Student: A proline sits in the helical patch where this antibody Fv is modelled against its target, a DUF1330 domain-containing protein from Actinomycetes.

The target is: MAARDDSQNDHLLCCLLWAREGRLQDLHDYEDAVLAFLPDHGAEVSLRVFGDGTETDPVEVQLLRFPDPRAVEVFVADPRRGALSGERERAVARTVTFPVTVPAARGAGVAGS

The starting Fv is: VH: QVQLQESGPGLVKPSETLSLTCTVSGFSVGDYDWHWVRQAPGKGLEWLGVINMLFITLYNTPFTSRLTISVDTSKNQFSLKLSSVTAADTAVYYCARLYWGAFDHWGQGTLVTVSS VL: EIVLTQSPDFQSVTPKEKVTITCRASQSVSKYLHWYQQKPDQSPKLLIKHASKLESGIPSRFSGSGSGTDFTLTINSLEAEDAATYYCQQISSMPLTFGQGTKLEIK

Modelled complex:
């Protein structure tokens, strides 16, 4: 019997990242290392995309799936991230994170109006 | 120059709350991860907890019901409150910064004695 | 929680000799292990980070090695000022933990 109740409580975190000038690849390398910690928290990358980056546009956007809100907190405070603090300071100009949800199915099939 | 300085009462009665403040100079308290570590007389080092740069706290398991770590950005300080103290909480209390993965700066430590 | 076990607990040592202190973790910490020195009535001082990286300002007679579960701090040609208690610490996972300490005294 598959236990699907836990997956119904998944928590998605959206992360937007801007690189310091000339540090686009350094930012991606830094994030490779940070995201490698996710499995230890029962979490995973749902989507990861790269942009060209501008002052207004991020160079990387991530959707991260966590099993519960506490796992988000523990991941954000993972002490191994501290080992990468110098890489972060060098490469990352700005980070924005916020929770998001997958909406219920949104159909065009409205019957009988 | 980075400096960390613990302050607070050196004597606390059993069952009361131990309250300490770490004053940070040379850095903004909002930019780093800040930890409390203690050491009972003649004993080893015990990690108590952290408040990170996003103001999320984590506490060592034995302290989760008694420990509160907080930050005051206007005073550039972070603080510790440990409730319901006993003689077992007698220790030197250190504040410390985590940077590049290690505690590179420590306060001088302050002895807190729990005694009637 | 990850338990760190140091060996020995105490060692009386002769100046100019090589000293080796070990730290064993109850599960892998990869290279997320640090060494600190603490002299009486002083705060701990960072010596080695990430198993083997010497902290700025620390004498080159100190070195560290290891990965996973077994780590070593080495003092080549011990000096009298090296009498202290040494702690290993892991930062692989919360809660952060320290070894029980190794006290070195000069014979």
């Amino acid at each position: 019997m598959a236990a699907r109740d836990d997956s119904q409580n998944d928590h998605l975190l959206c992360c937007l990242l801007w690189a310091r000038e000339g540090r686009l690849q350094d930012l991606h390398d830094y994030e490779d290392a940070v995201l490698a910690f996710l499995p230890d928290h029962g979490a995973e990358v749902s989507l990861r995309v790269f942009g060209d980056g501008t002052e207004t546009d991020p160079v990387e956007v991530q959707l991260l799936r966590f099993p519960d809100p506490r796992a988000v907190e523990v991941f954000v405070a993972d002490p191994r991230r501290g080992a990468l603090s110098g890489e972060r300071e060098r490469a990352v100009a700005r980070t924005v994170t916020f929770p998001v949800t997958v909406p219920a199915a949104r159909g065009a099939g409205v019957a009988g109006s | 120059q980075v400096q960390l300085q613990e302050s607070g009462p050196g004597l606390v009665k059993p069952s009361e709350t131990l309250s300490l403040t770490c004053t940070v100079s040379g850095f903004s308290v909002g930019d780093y991860d800040w930890h409390w570590v203690r050491q009972a007389p003649g004993k080893g080092l015990e990690w108590l907890g952290v408040i990170n740069m996003l103001f999320i706290t984590l506490y060592n398991t034995p302290f989760t019901s008694r420990l509160t770590i907080s930050v005051d950005t206007s005073k550039n300080q972070f603080s510790l409150k440990l409730s319901s103290v006993t003689a077992a909480d007698t220790a030197v209390y250190y504040c410390a910064r985590l940077y590049w993965g290690a505690f590179d700066h420590w306060g001088q430590g302050t002895l807190v004695t729990v005694s009637s | 929680e990850i338990v760190l076990t140091q060996s020995p607990d105490f060692q009386s040592v002769t100046p100019k000799e090589k000293v080796t202190i070990t730290c064993r973790a109850s599960q892998s910490v990869s290279k997320y292990l640090h060494w600190y020195q603490q002299k009486p009535d002083q705060s701990p001082k960072l010596l080695i980070k990430h198993a083997s990286k010497l902290e700025s300002g620390i004498p080159s007679r100190f070195s560290g090695s290891g990965s996973g579960t077994d780590f070593t701090l080495t003092i080549n040609s011990l000096e009298a000022e090296d009498a202290a208690t040494y702690y290993c610490q892991q930062i692989s996972s919360m809660p952060l933990t320290f070894g029980q300490g190794t006290k070195l005294e000069i014979k």

How are its variants judged?

Tutor: Structures and outcomes alike are computed, not measured: each effect comes from comparing the scores of predicted interfaces. Every variant is built on and compared with the baseline, the best design so far. Heavy and light mark the antibody's residues, numbered sequentially along each chain.

Student: What happens with heavy W100R/light S92P?

Tutor: It is predicted to destabilize the complex greatly. Heavy Trp100 lies against target Gly86 and Glu87, its backbone hydrogen-bonding to Gly82 and Ser85, while the backbone of light Ser92 bonds to target Arg80. The variant cannot be placed reliably, and the pair alone cannot apportion blame.

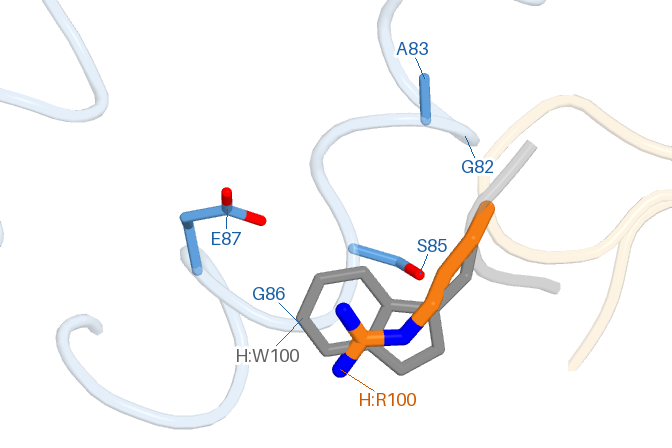
Heavy W100R is shown near target Gly86 and Glu87, with the old side chain gray, the new one orange and target residues blue. Only one of the repeated predictions is pictured each time, with dashes for its possible hydrogen bonds; the discussion ignores those that don't recur across predictions.

Student: And heavy W100R alone?

Tutor: It is expected to hurt, though less than the pair, which suggests the proline adds harm. Arginine might seem suited to target Glu87, but no dependable pose emerges to support that pairing.

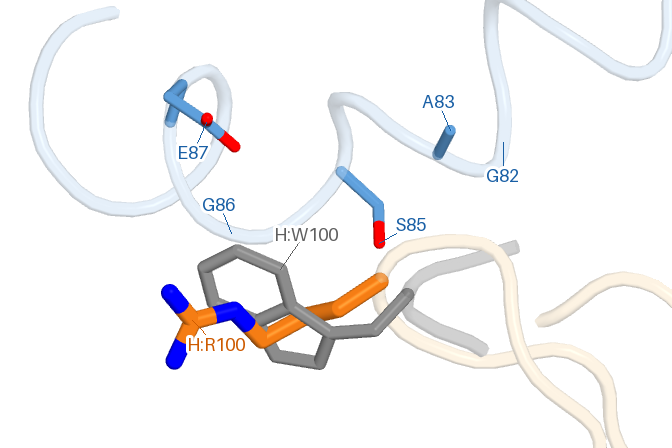
Heavy W100R appears with target Gly82, Ser85 and Glu87.

Student: What about heavy G101Y?

Tutor: That variant is predicted to bind more weakly. Heavy Gly101 shares a backbone hydrogen bond with target Gly82. So close an approach probably leaves little room for a ring, although the new arrangement is uncertain.

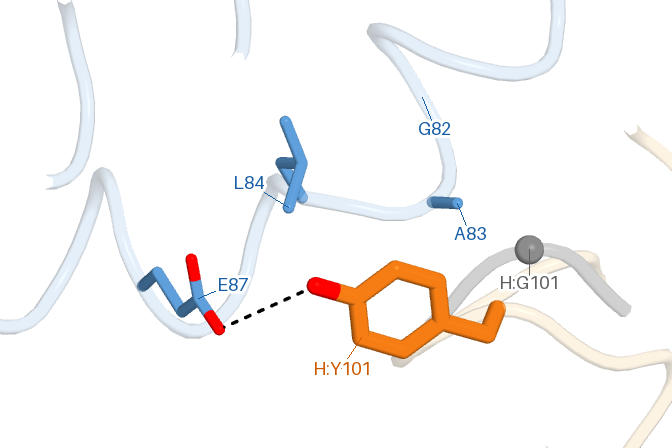
Heavy G101Y is drawn beside target Gly82 and Ala83.

Student: How does light I91V fare?

Tutor: It is superior by the score and becomes the baseline. In CDR-L3, isoleucine presses on target Pro79, whereas valine only grazes Pro79 and Arg80. Removing a carbon may relieve crowding.

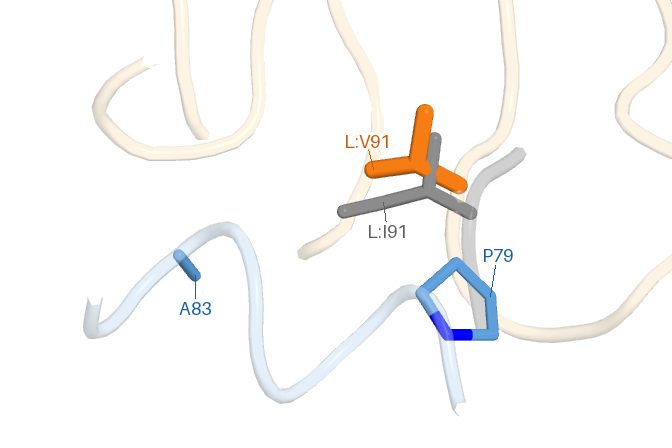
Light I91V is shown with target Pro79 and Ala83.

Student: What does heavy Y99S do?

Tutor: It is predicted to diminish binding. This CDR-H3 tyrosine lies along target Ser85, Gly86 and Glu89 and hydrogen-bonds to Glu89. Serine keeps a hydroxyl but apparently lacks the reach, merely brushing target Gly82 and Ser85.

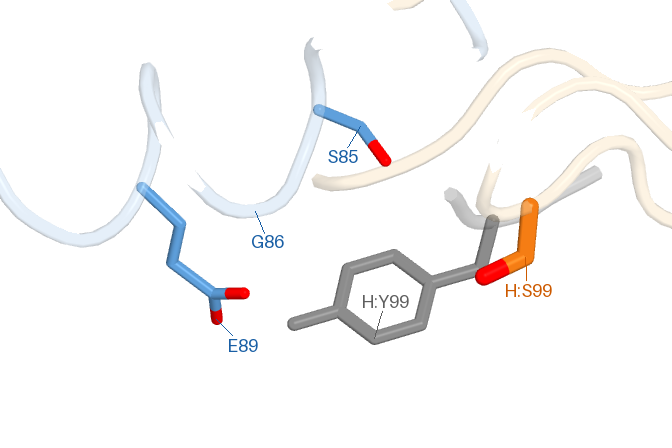
Heavy Y99S appears beside target Ser85, Gly86 and Glu89.

Student: And light L96D?

Tutor: Much weaker binding is predicted. Light Leu96 rests on target Pro79, and with aspartate the complex has no trustworthy pose. Burying a charge against that nonpolar ring is probably costly.

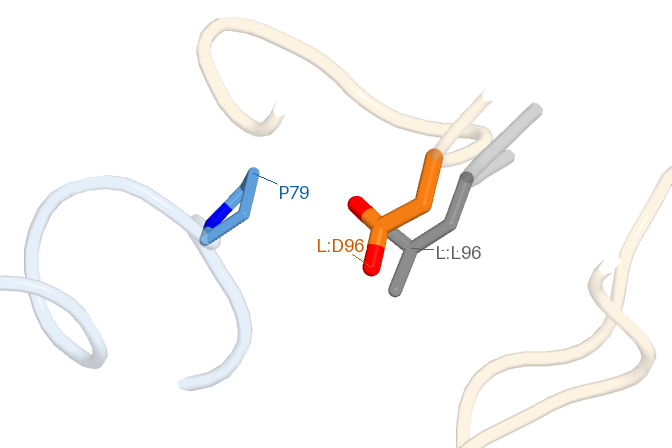
Light L96D is drawn with target Pro79.

Student: What comes of heavy M53Y/I56H?

Tutor: The pair is predicted to boost binding greatly and is carried forward. In CDR-H2, Tyr53 keeps methionine's contact with target Arg88 and adds a hydrogen bond to Arg81. Heavy His56 still touches target Val76 and replaces isoleucine's packing against Glu73 with a hydrogen bond. The backbone of heavy Asp31 also gains a bond to target Arg88. Polar rings plausibly suit this charged surface, but neither mutation can be credited alone.

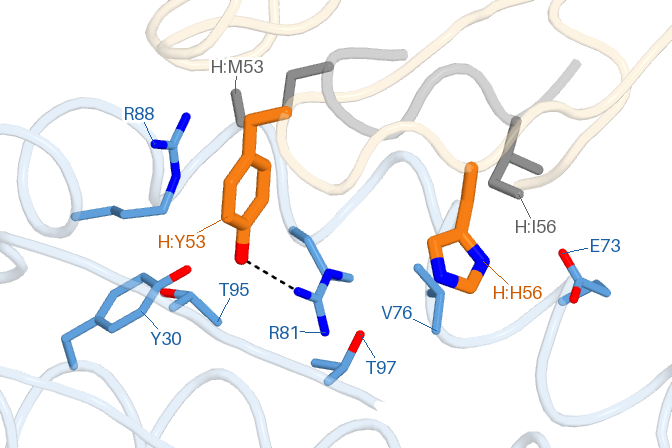
Heavy M53Y/I56H is shown among target Glu73, Val76, Arg81 and Arg88.

Student: What about light V91A?

Tutor: It is expected to help, and joins the baseline. Alanine, like valine, only skims target Pro79 and Arg80, so the contacts do not explain the gain. A smaller side chain may let its neighbors settle better.

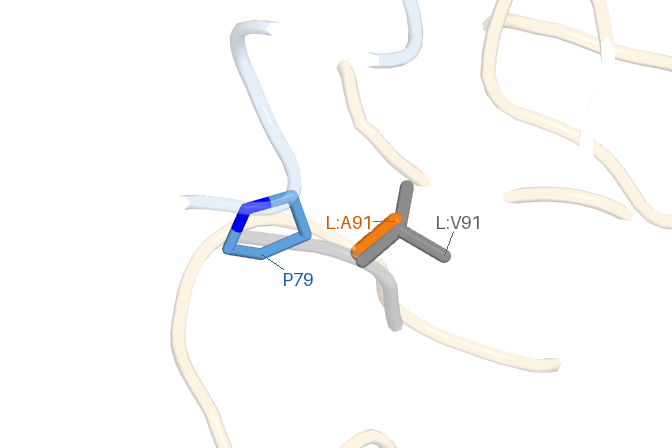
Light V91A appears next to target Pro79.

Student: How does heavy Y32R/L54I compare?

Tutor: It is inferior by the score. In CDR-H1, Tyr32 leans on and hydrogen-bonds to target Glu89. Arginine forms a salt bridge there but also approaches target Arg88, where repulsion may offset it. Heavy Ile54 keeps leucine's contact with target Thr95 and adds Val76. Either mutation could be responsible.

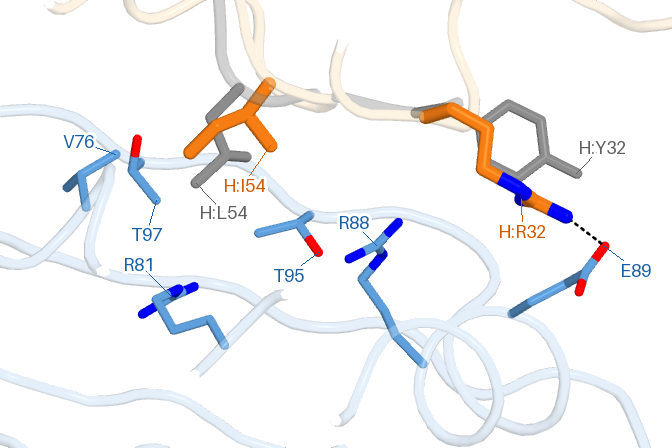
Heavy Y32R/L54I is drawn with target Val76, Arg88, Glu89 and Thr95.

Student: And heavy H56V/W100D?

Tutor: The score is about level, so the baseline stays. Heavy His56 now contacts just target Val76, while valine touches Glu73 too. Heavy Asp100 loses tryptophan's packing and nears the like charge of target Glu87, yet its backbone keeps the Ser85 bond and regains one to Gly82. Backbone bonding may matter more than the ring here, or the mutations may offset each other.

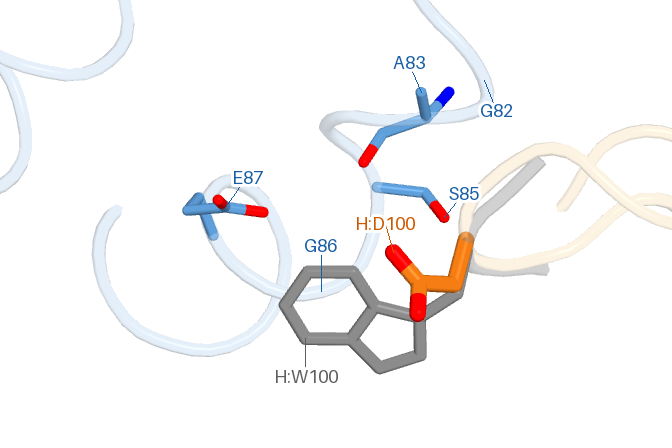
Heavy W100D is shown near target Gly82, Ser85 and Glu87.

Student: What does light M94Y do?

Tutor: It is predicted to destabilize the complex. Methionine sits against target Pro79; tyrosine covers Ala77, Asp78 and Pro79 and hydrogen-bonds to the Ala77 backbone. These added contacts leave the loss unexplained.

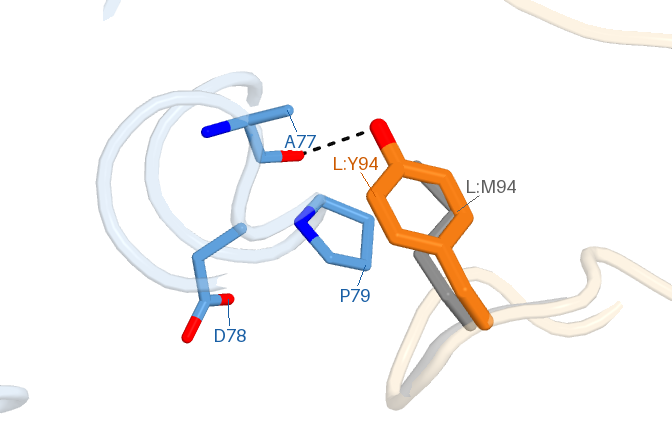
Light M94Y appears with target Ala77, Asp78 and Pro79.

Student: How about heavy N52L?

Tutor: Predicted binding hardly changes, and asparagine stays. Leucine trades a hydrogen bond to the target Val76 backbone for packing against Val76 and Ala77, while heavy Tyr53 loses its bond to target Arg81. The nonpolar gain seems to balance the polar losses.

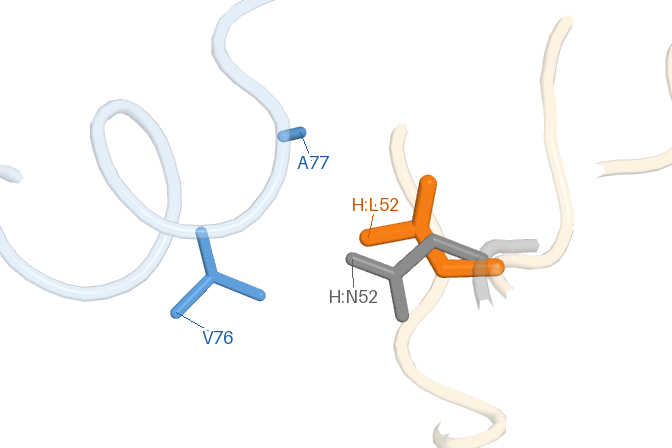
Heavy N52L is drawn beside target Val76 and Ala77.

Student: And light L96W?

Tutor: It is expected to hurt badly. Leucine's contact with target Pro79 gives way to an unreliable pose. Since aspartate also fares poorly, this position seems to need both nonpolar character and moderate size.

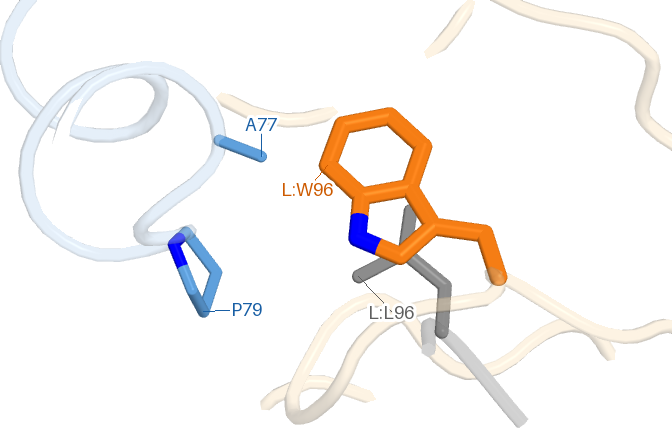
Light L96W is shown with target Ala77 and Pro79.

Student: What happens with heavy T57H/G101L?

Tutor: By the score it is far inferior, with no convincing placement. Heavy Thr57 has no consistent target contact, whereas heavy Gly101 bonds to target Gly82. Given G101Y, crowding at the glycine is the likelier cause, though T57H is not tested alone.

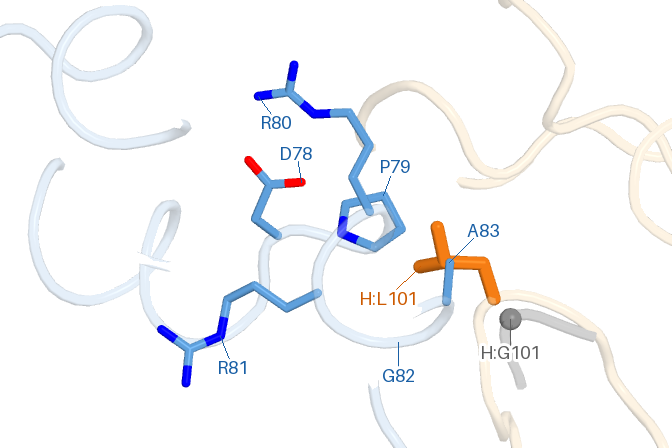
Heavy G101L is shown near target Arg81, Gly82 and Ala83, with the variant laid onto the earlier design's pose.

Student: What about light S93W?

Tutor: It makes no clear difference to the score and is not kept. Serine scarcely reaches target Pro79, while tryptophan extends to Asp40 and His41. Contact out there apparently brings no net benefit.

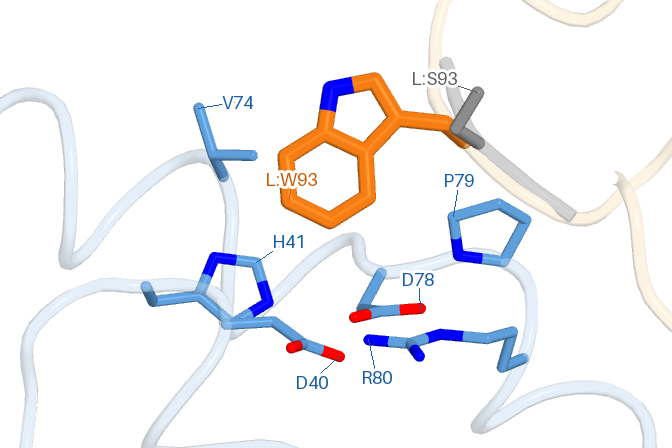
Light S93W appears with target Asp40, His41 and Pro79.

Student: How does light Y32W/A91G fare?

Tutor: It is predicted to bind much more weakly. In CDR-L1, Tyr32 lies on target Arg80 and Ala83, but tryptophan retains only Arg80. Light Gly91 grazes the same residues as alanine, and heavy Leu54 loses target Thr95. The larger ring may fit poorly, or glycine may loosen the loop; the pair cannot distinguish these.

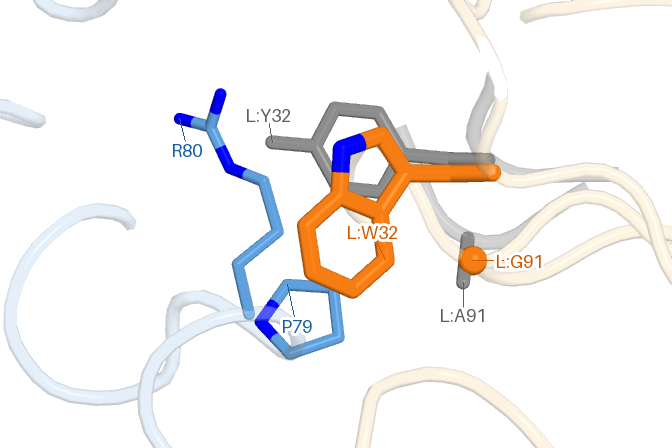
Light Y32W/A91G is drawn by target Pro79 and Arg80, with the old binder laid onto the new pose.

Student: And light A91Y?

Tutor: It is predicted to diminish binding sharply. Alanine's faint contact with target Pro79 and Arg80 disappears, tyrosine finds no lasting partner on the target, and light Tyr32 loses target Ala83. Bulk here probably displaces the interface, consistent with the gains from isoleucine to valine to alanine.

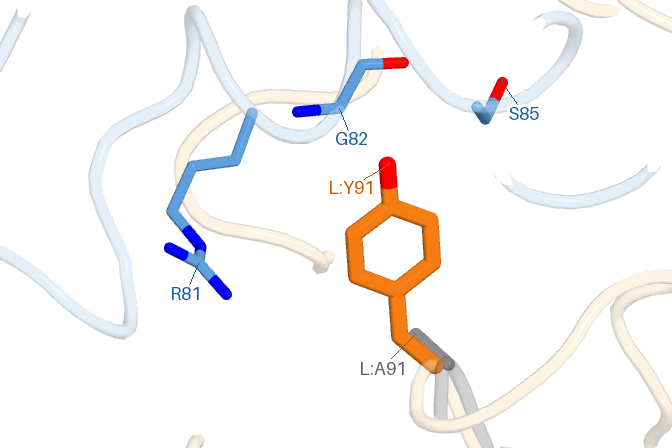
Light A91Y is shown with target Arg81, Gly82 and Ser85, with the old binder laid onto the new pose.

Student: Which design ranks highest overall?

Tutor: The one carrying heavy M53Y/I56H and light I91A. It is far superior to the start by the score, and its interface is predicted with confidence.

Its sequence is: VH: QVQLQESGPGLVKPSETLSLTCTVSGFSVGDYDWHWVRQAPGKGLEWLGVINYLFHTLYNTPFTSRLTISVDTSKNQFSLKLSSVTAADTAVYYCARLYWGAFDHWGQGTLVTVSS VL: EIVLTQSPDFQSVTPKEKVTITCRASQSVSKYLHWYQQKPDQSPKLLIKHASKLESGIPSRFSGSGSGTDFTLTINSLEAEDAATYYCQQASSMPLTFGQGTKLEIK

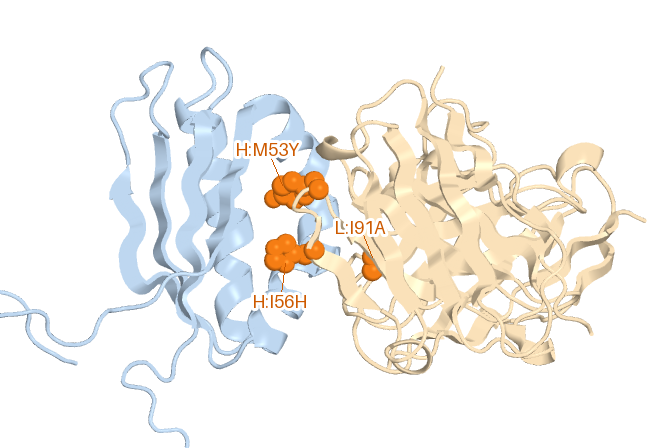
The whole final complex shows the target in pale blue, the binder in pale orange and side chains that differ from the start as orange spheres.

Student: What does this target want from a binder?

Tutor: Around target Pro79, the predictions favor nonpolar side chains of modest size: light Leu96 and Met94, with a small alanine at light 91. Beside them, light Tyr32 covers target Arg80 and Ala83.

From target Gly82 to Glu89, they favor a close CDR-H3 backbone, with glycine at heavy 101 and a tyrosine at heavy 99 long enough to reach Glu89. In CDR-H2, they favor heavy Tyr53 and His56 as a pair, rings able both to pack and to hydrogen-bond near target Val76, Arg81 and Arg88. Heavy 52 and light 93 each tolerate the substitution tried.

They disfavor bulk at light 91 or heavy 101, aspartate or tryptophan at light 96, tyrosine at light 94 and arginine at heavy 100. On this surface, a close, uncrowded fit appears to count for more than extra contacts.